# Side-chain replacements in a nanobody designed against RraB

The target was the ribonuclease E inhibitor RraB from an unclassified Nocardioides, possibly a single domain of it: MPIERPRPPQRPFDTGHAGDDEQLTQMSEQRHLVTPRRWTHFLFFPDEAVAHAVGAERGVEWQIDVLATPDSSGWTLQLTRDAVQVSALAVKQARADFTVLAQSRGGEYDGWRAWL

The starting nanobody, numbered sequentially along its chain, was: QVQLVESGGGLVQAGGSLRLSCTASGRTSGIQVMAWFRQAPGKERDRVSAILLRTGVTWYHDSVKGRFTISRDNAKNTVYLQMNSLKPEDTAVYYCAARVRTNGSAPDFEIYWGQGTQVTVSS

The two are predicted to dock like this:
């Protein structure tokens, strides 16, 4: 059998966040970046009332869900939009914006997922 | 995996004070939240206080606001619960918990618990 040379690694995305780059790479390999997706962002707050207040402020533009974490450590605000073209630029912008939003209200941005 | 070791529990008279400590070891870089829970006999475990390790933002249950203070020493991977003006109703086993991120981009977390430390407040 001929010895195949290793393929060069795929060029990574470079959003400035390694976890986002990894998720984007996986989506690209599955061809999920070429079709619209349901895009959900997750913001963690230790205080339930704050999670609801932030959600209400964004409720015109986003689908809002507020859920207790399964471990009872706090509350997750989910912000969802359908039919989004997820791109490295969009992910970078969203992380910056939601990090500021969450931290300014005493929480943290926990990241995102995308699916059909 | 993260290991949590509590200390500082004991017997104290009503109106007194105790300071609990919880030291984390193992893969501590992923810890987002450290929290204190308590469980009295015959009751469910309740969250008493929490602190976000990155920012220092704190949370307190209404029953302990003004009496308990959570703080952190990130260099020692340790959080503290200063408990003042203790009441017999504060009697419980106190547990340290850590919410640990397992994915850098998505909300995948694990929870780790200490073994607990007994706090008994006598009247």
């Amino acid at each position: 059998m001929p010895i195949e040379r290793p393929r060069p690694p795929q060029r990574p995305f470079d959003t400035g966040h390694a976890g986002d780059d990894e998720q984007l790479t996986q989506m690209s390999e599955q061809r999920h970046l070429v079709t619209p997706r349901r895009w959900t962002h997750f913001l963690f707050f230790p205080d339930e009332a704050v999670a609801h207040a932030v959600g209400a402020e964004r409720g015109v533009e986003w689908q809002i869900d507020v859920l207790a974490t399964p471990d009872s450590s706090g509350w997750t605000l989910q912000l969802t939009r359908d039919a989004v073209q997820v791109s490295a630029l969009a992910v970078k912008q969203a992380r910056a914006d939601f990090t500021v939003l969450a931290q300014s209200r005493g929480g943290e941005y926990d990241g995102w997922r995308a699916w059909l | 995996q993260v290991q949590l070791v509590e200390s500082g529990g004991g017997l104290v008279q009503a109106g007194g004070s105790l300071r609990l400590s919880c030291t984390a070891s193992g893969r501590t870089s992923g810890i987002q939240v450290m929290a204190w829970f308590r469980q009295a006999p015959g009751k469910e475990r309740d969250r008493v206080s929490a602190i976000l390790l990155r920012t220092g933002v704190t949370w307190y249950h209404d029953s302990v606001k003004g009496r308990f203070t959570i703080s952190r020493d990130n260099a020692k991977n340790t959080v503290y619960l200063q408990m003042n003006s203790l009441k017999p109703e504060d009697t419980a086993v106190y547990y340290c918990a850590a919410r640990v991120r397992t994915n850098g981009s998505a909300p995948d977390f694990e929870i780790y618990w200490g073994q607990g430390t007994q706090v008994t407040v006598s009247s």

No experiment was performed; all structures and effects on binding were predicted by a model.

## Step 1: R101I

R101I was predicted to reduce affinity greatly compared with the template (the best design so far, here the starting nanobody). Arg101, in the binder's CDR3, had lain against target Asp110, forming a salt bridge with it and a hydrogen bond to its backbone. An isoleucine side chain can make neither bond, and the variant could not be placed reliably on the target.

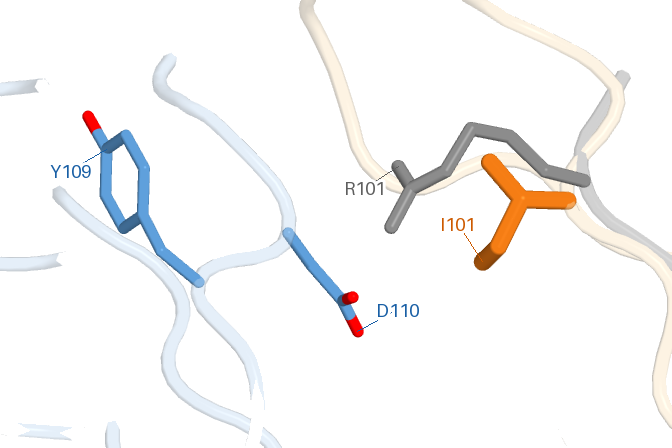
R101I near target Tyr109 and Asp110, with the old side chain gray, the new one orange and target residues blue. In every panel, a dashed line is a polar contact in that particular model; the text follows the consensus of the predictions, so the two can differ.

## Step 2: S105N

The prediction for S105N was a large loss of binding. Ser105 of CDR3 had touched target Gly19, hydrogen-bonded to Asp20 and Gln23, and bonded to Trp112, including backbone to backbone. Asparagine kept contact with Gly19 and Gln23 but lost the other partners, while binder Ala106 left target Arg113. The longer amide apparently could not reproduce the serine's bonding geometry.

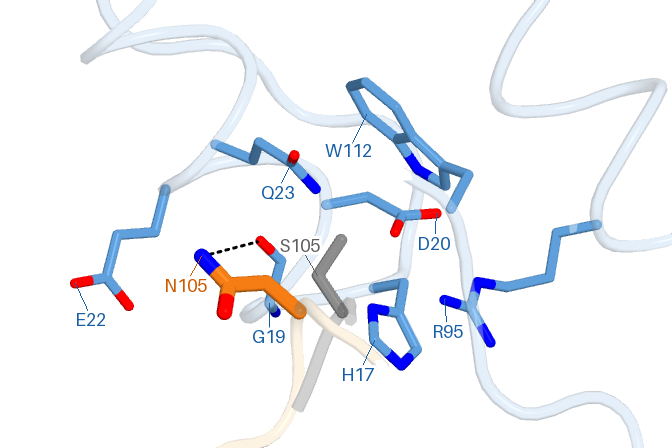
S105N with target Gly19, Asp20, Gln23 and Trp112.

## Step 3: G104R

Modeling suggested that G104R cost the binder much of its affinity. The backbone of Gly104, in CDR3, had hydrogen-bonded to target His17. Arginine gave no dependable complex, perhaps because this part of the loop could not accommodate a long, charged side chain.

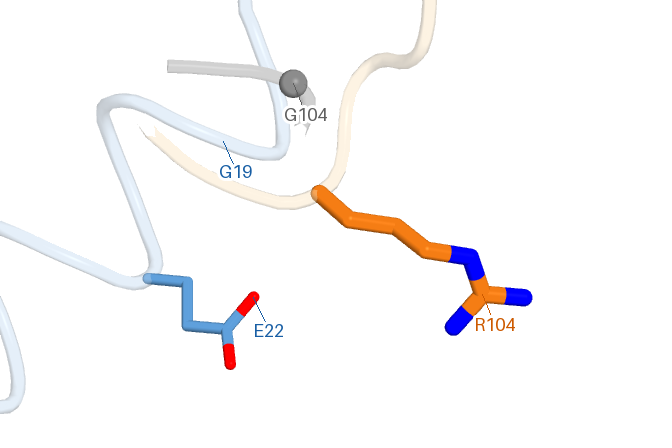
G104R near target Gly19 and Glu22.

## Step 4: S105T

S105T was expected to weaken binding sharply, and no credible binding mode emerged. Threonine retains the hydroxyl, so its added methyl group may have crowded the serine's site among target Gly19, Asp20, Gln23 and Trp112.

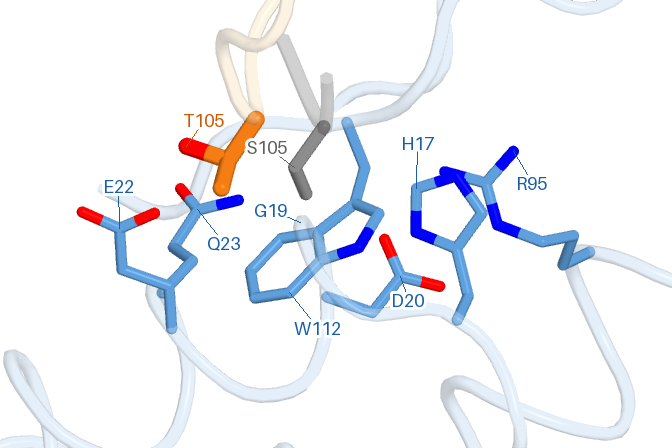
S105T among target Gly19, Asp20, Gln23 and Trp112.

## Step 5: R101Y

For R101Y, the computed outcome was a large loss, with the binder's position left uncertain. Tyrosine can donate a hydrogen bond but, like isoleucine, cannot form a salt bridge with target Asp110. Both results pointed to a need for arginine's charge and reach.

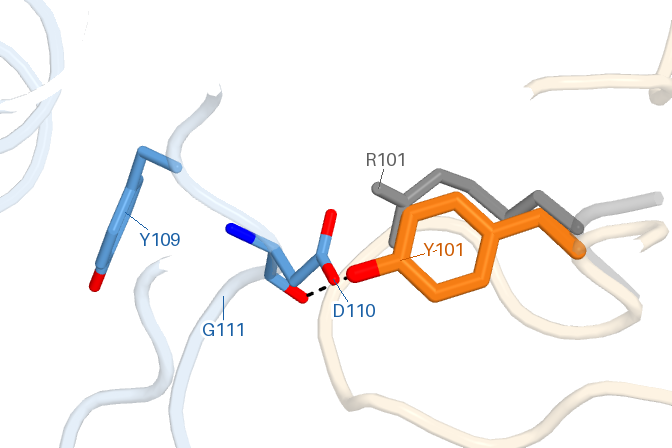
R101Y near target Tyr109, Asp110 and Gly111.

## Step 6: S105G

Modeling indicated that the binder lost considerable affinity upon S105G, and it yielded no reliable complex. Glycine removes the hydroxyl available to target Asp20 and Gln23 and makes the loop more flexible. Avoiding bulk was evidently not enough at this position.

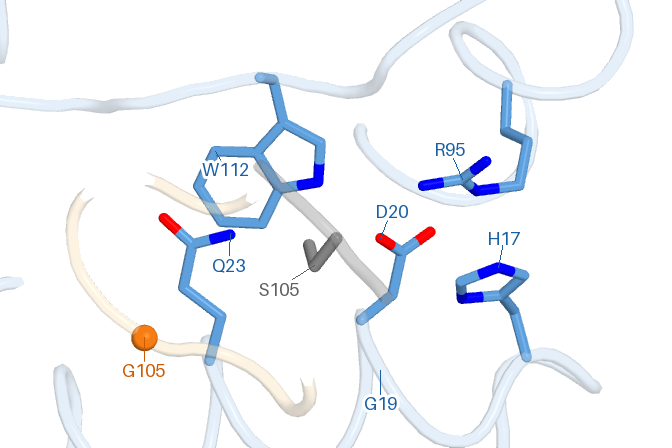
S105G laid onto the template's pose, with target Asp20, Gln23 and Trp112.

## Step 7: L52F

Relative to the template, L52F was predicted to lower affinity substantially. Leu52 of CDR2 had rested on target Pro46, Gly107 and Glu108. The variant had no well-defined placement, possibly because the larger, rigid ring fitted this surface poorly.

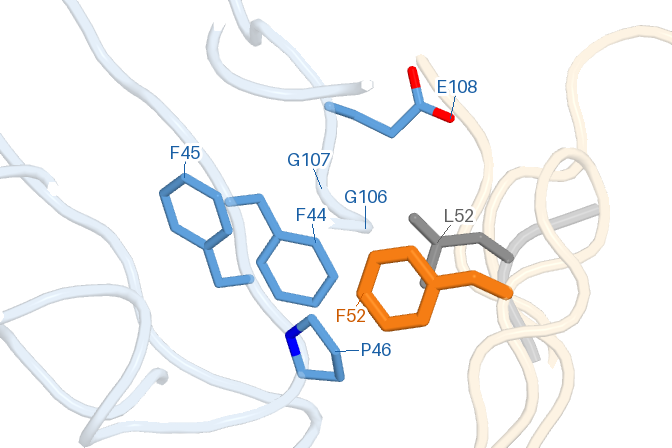
L52F near target Phe44, Pro46, Gly107 and Glu108.

## Step 8: V57T

The predicted effect of V57T on binding was a gain, and this design became the template. Both valine and threonine at this CDR2 position lay against target Gly106. The replacement exchanged a methyl for a hydroxyl while keeping the branched shape, but the unchanged contact did not explain the improvement.

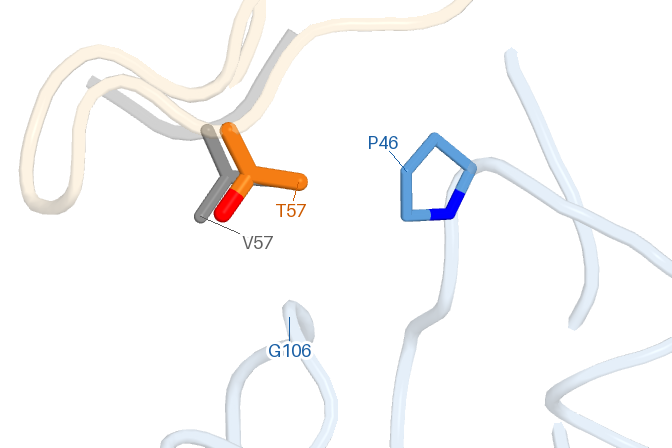
V57T beside target Pro46 and Gly106.

## Step 9: G104P

Modeling suggested that the binder gained affinity upon G104P, which joined Thr57 in the template. Glycine's backbone hydrogen bond to target His17 disappeared, and proline only grazed His17, Gly19 and Arg95. Proline restricts the backbone and may have held the loop in a shape suited to binding, without the long side chain that arginine had introduced.

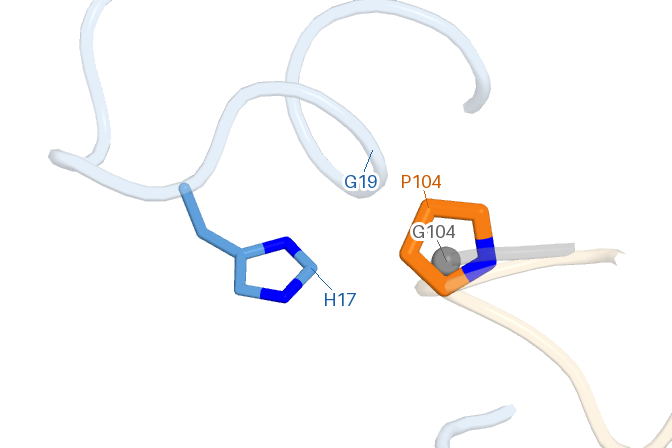
G104P beside target His17 and Gly19.

## Step 10: T57V

The reversion T57V was predicted to leave affinity about the same. Valine met target Gly106 as threonine had, although binder Leu52 lost a contact with target Phe44. The template kept Thr57, but its earlier advantage was not evident with Pro104 present and therefore remained doubtful.

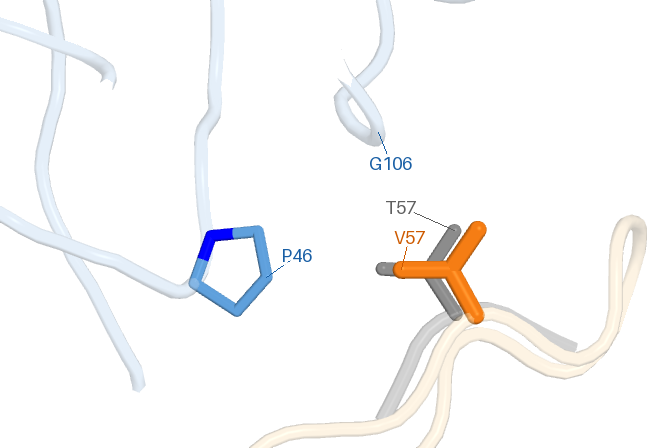
T57V beside target Pro46 and Gly106.

## Step 11: S105Q

The computed result for S105Q was a large loss of binding. Glutamine reached target Glu22 and retained contact with Gly19 and Gln23, but gave up serine's bonds to Asp20 and Trp112. Nearby, binder Arg101 traded a salt bridge with target Glu108 for a bond to the Asp110 backbone, and binder Pro107 met target Arg113. All the replacements at position 105 suggested that both serine's small size and its hydroxyl mattered.

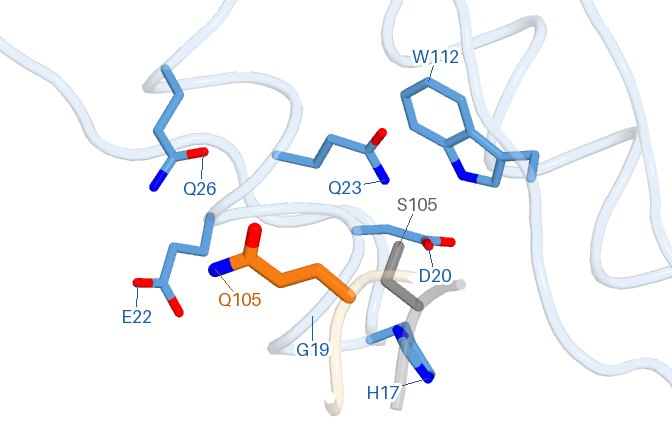
S105Q with target Gly19, Asp20, Glu22, Gln23 and Trp112.

## Step 12: D108M

In the model, the binder lost much of its affinity upon D108M. Asp108 of CDR3 had formed a salt bridge with target Arg113, whereas the uncharged methionine found no lasting partner. Binder Arg101 and Pro107 changed contacts as in the preceding step. Removing the charge pair was the likeliest cause of the loss.

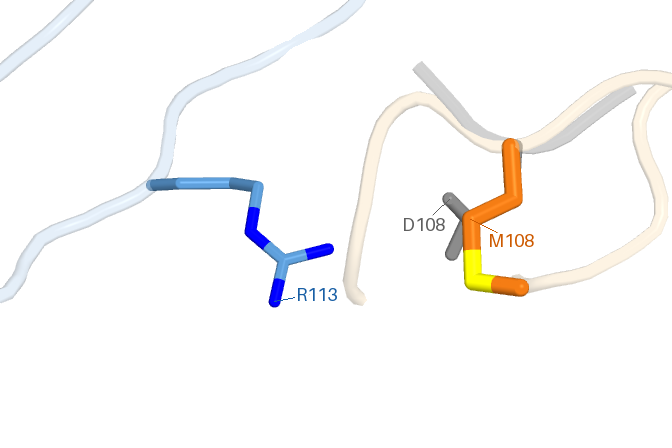
D108M opposite target Arg113.

## Step 13: W59N

W59N was predicted to preserve affinity, and the template stayed unchanged. Trp59 of CDR2 had covered target Pro46 and Asp47; asparagine still touched Pro46 and hydrogen-bonded to Asp47. Binder Thr57 gained contact with Pro46 and a bond to the target's Gly106 backbone, and binder Arg99 reached target Thr69, while binder Gln32 lost its bond to target Glu108. The new contacts may have offset the missing ring.

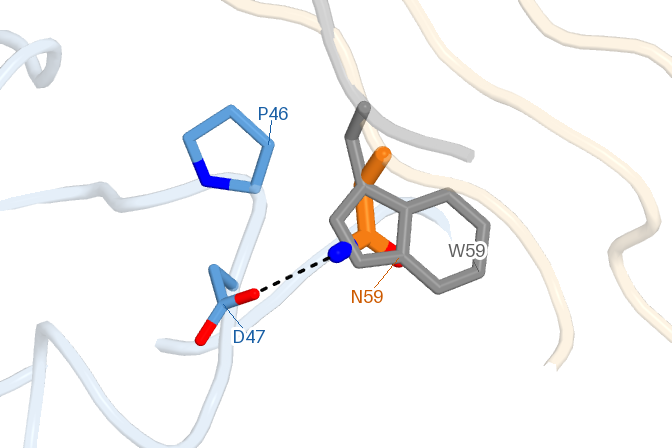
W59N against target Pro46 and Asp47.

## Step 14: L52F

The prediction for L52F, now made with Thr57 and Pro104 present, was again a large loss. This time phenylalanine was placed against the same target residues as leucine: Phe44, Pro46, Gly107 and Glu108. The contacts therefore did not explain the result, although a poor fit of the ring remained plausible.

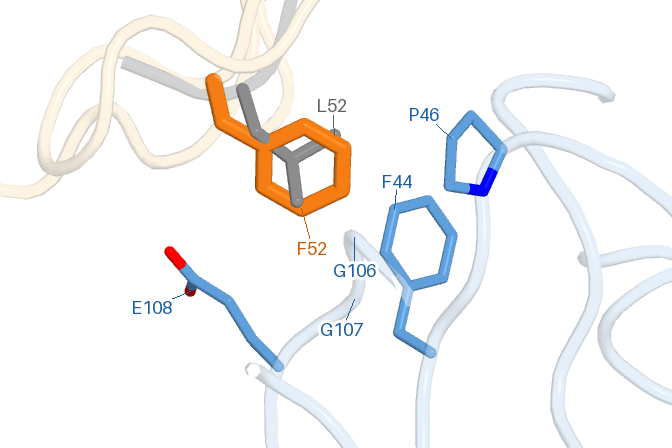
L52F against target Phe44, Pro46, Gly107 and Glu108.

## Step 15: F109K

Modeling suggested that the binder lost affinity upon F109K. Phe109 of CDR3 had lain against target Asp110, and lysine replaced that contact with a salt bridge. Since binder Arg99 and Arg101 already paired with this aspartate, another positive charge may have been worth less than the ring's packing.

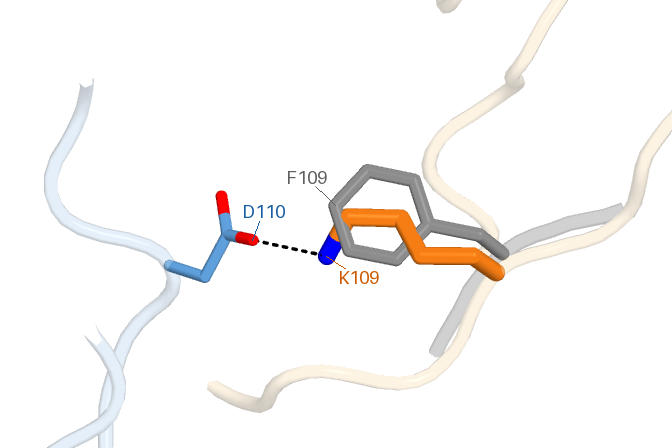
F109K beside target Asp110.

## Step 16: I111Y

Compared with the template, I111Y was predicted to enhance affinity, and it was carried forward. Ile111 of CDR3 had touched target Asp71, while tyrosine covered both Pro70 and Asp71. Binder Arg99 gained contact with target Thr69 but lost its salt bridge to Asp71 and its hydrogen bond to Ser73. Aromatic rings pack well against proline, which may have outweighed those losses.

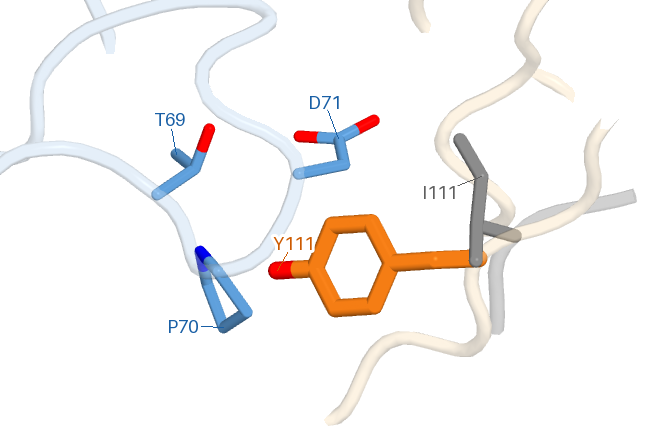
I111Y near target Thr69, Pro70 and Asp71.

## Step 17: L52T

For L52T, the predicted outcome was essentially no change, and the template retained leucine. Threonine touched only target Pro46, relinquishing Phe44, Gly107 and Glu108. Binder Thr57 may have compensated by meeting Pro46 and bonding to the target's Gly106 backbone. Position 52 thus seemed to tolerate a smaller side chain better than a larger one.

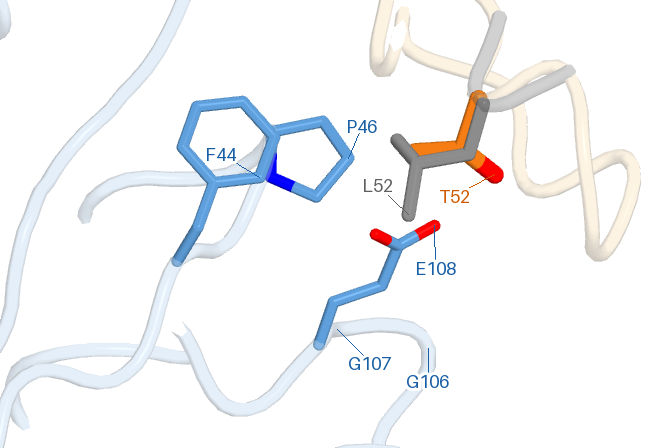
L52T near target Phe44, Pro46, Gly107 and Glu108.

## Step 18: Y111R

Modeling indicated that the binder retained its affinity upon Y111R, and tyrosine stayed in the template. Arginine lost target Pro70 but formed a salt bridge with Asp71 and hydrogen bonds to its backbone and to Ser73. Binder Arg99 returned from target Thr69 to Asp71 and Ser73, and binder Gln32 left target Phe44. Polar bonding apparently served this loop about as well as aromatic packing.

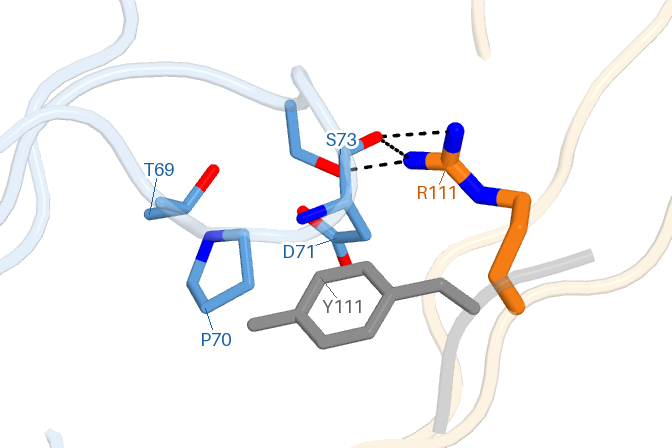
Y111R near target Pro70, Asp71 and Ser73.

## The final design and the preferences of RraB

The best design carried V57T, G104P and I111Y, and was predicted to bind far better than the starting nanobody, through a well-defined interface.

Its sequence was: QVQLVESGGGLVQAGGSLRLSCTASGRTSGIQVMAWFRQAPGKERDRVSAILLRTGTTWYHDSVKGRFTISRDNAKNTVYLQMNSLKPEDTAVYYCAARVRTNPSAPDFEYYWGQGTQVTVSS

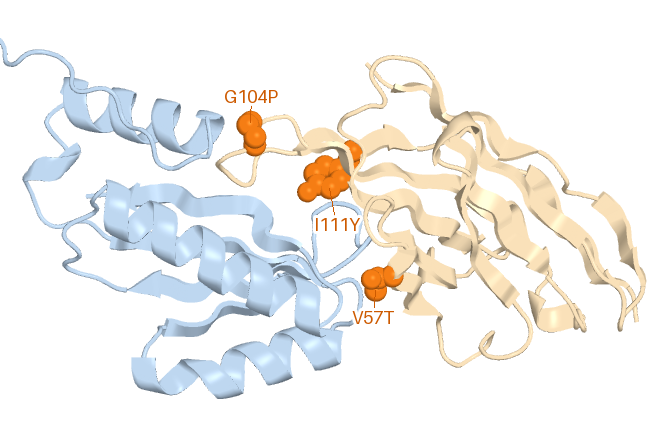
The final complex, with the target pale blue, the binder pale orange and the side chains that differ from the start as orange spheres.

The predictions favored an interface carried by three CDR3 residues. Binder position 101 called for arginine, paired with target Glu108 and Asp110. Position 105 called for serine, bonded to target Asp20 and Gln23 and, through its backbone, to Trp112. Position 108 favored an acidic side chain opposite target Arg113. Every replacement tried at these sites brought a large predicted loss.

Around them, the predictions favored proline at binder position 104, phenylalanine at 109 against target Asp110, and tyrosine or arginine at 111 against the loop containing target Asp71. CDR2 was more permissive, accepting leucine or threonine at 52, threonine or valine at 57, and tryptophan or asparagine at 59. The binder's Gln32, Val33, Phe37, Arg47, Arg54, Arg99, Ala106, Pro107 and Trp113 also contacted the target, but their importance was not tested.

The changes to avoid, according to the predictions, were removing the charge at binder position 101 or 108, altering Ser105 even conservatively, and placing a phenylalanine ring at 52. Positive charge was not a general benefit on this largely acidic surface: arginine at 104 and lysine at 109 both lowered predicted affinity, even though the lysine formed a salt bridge.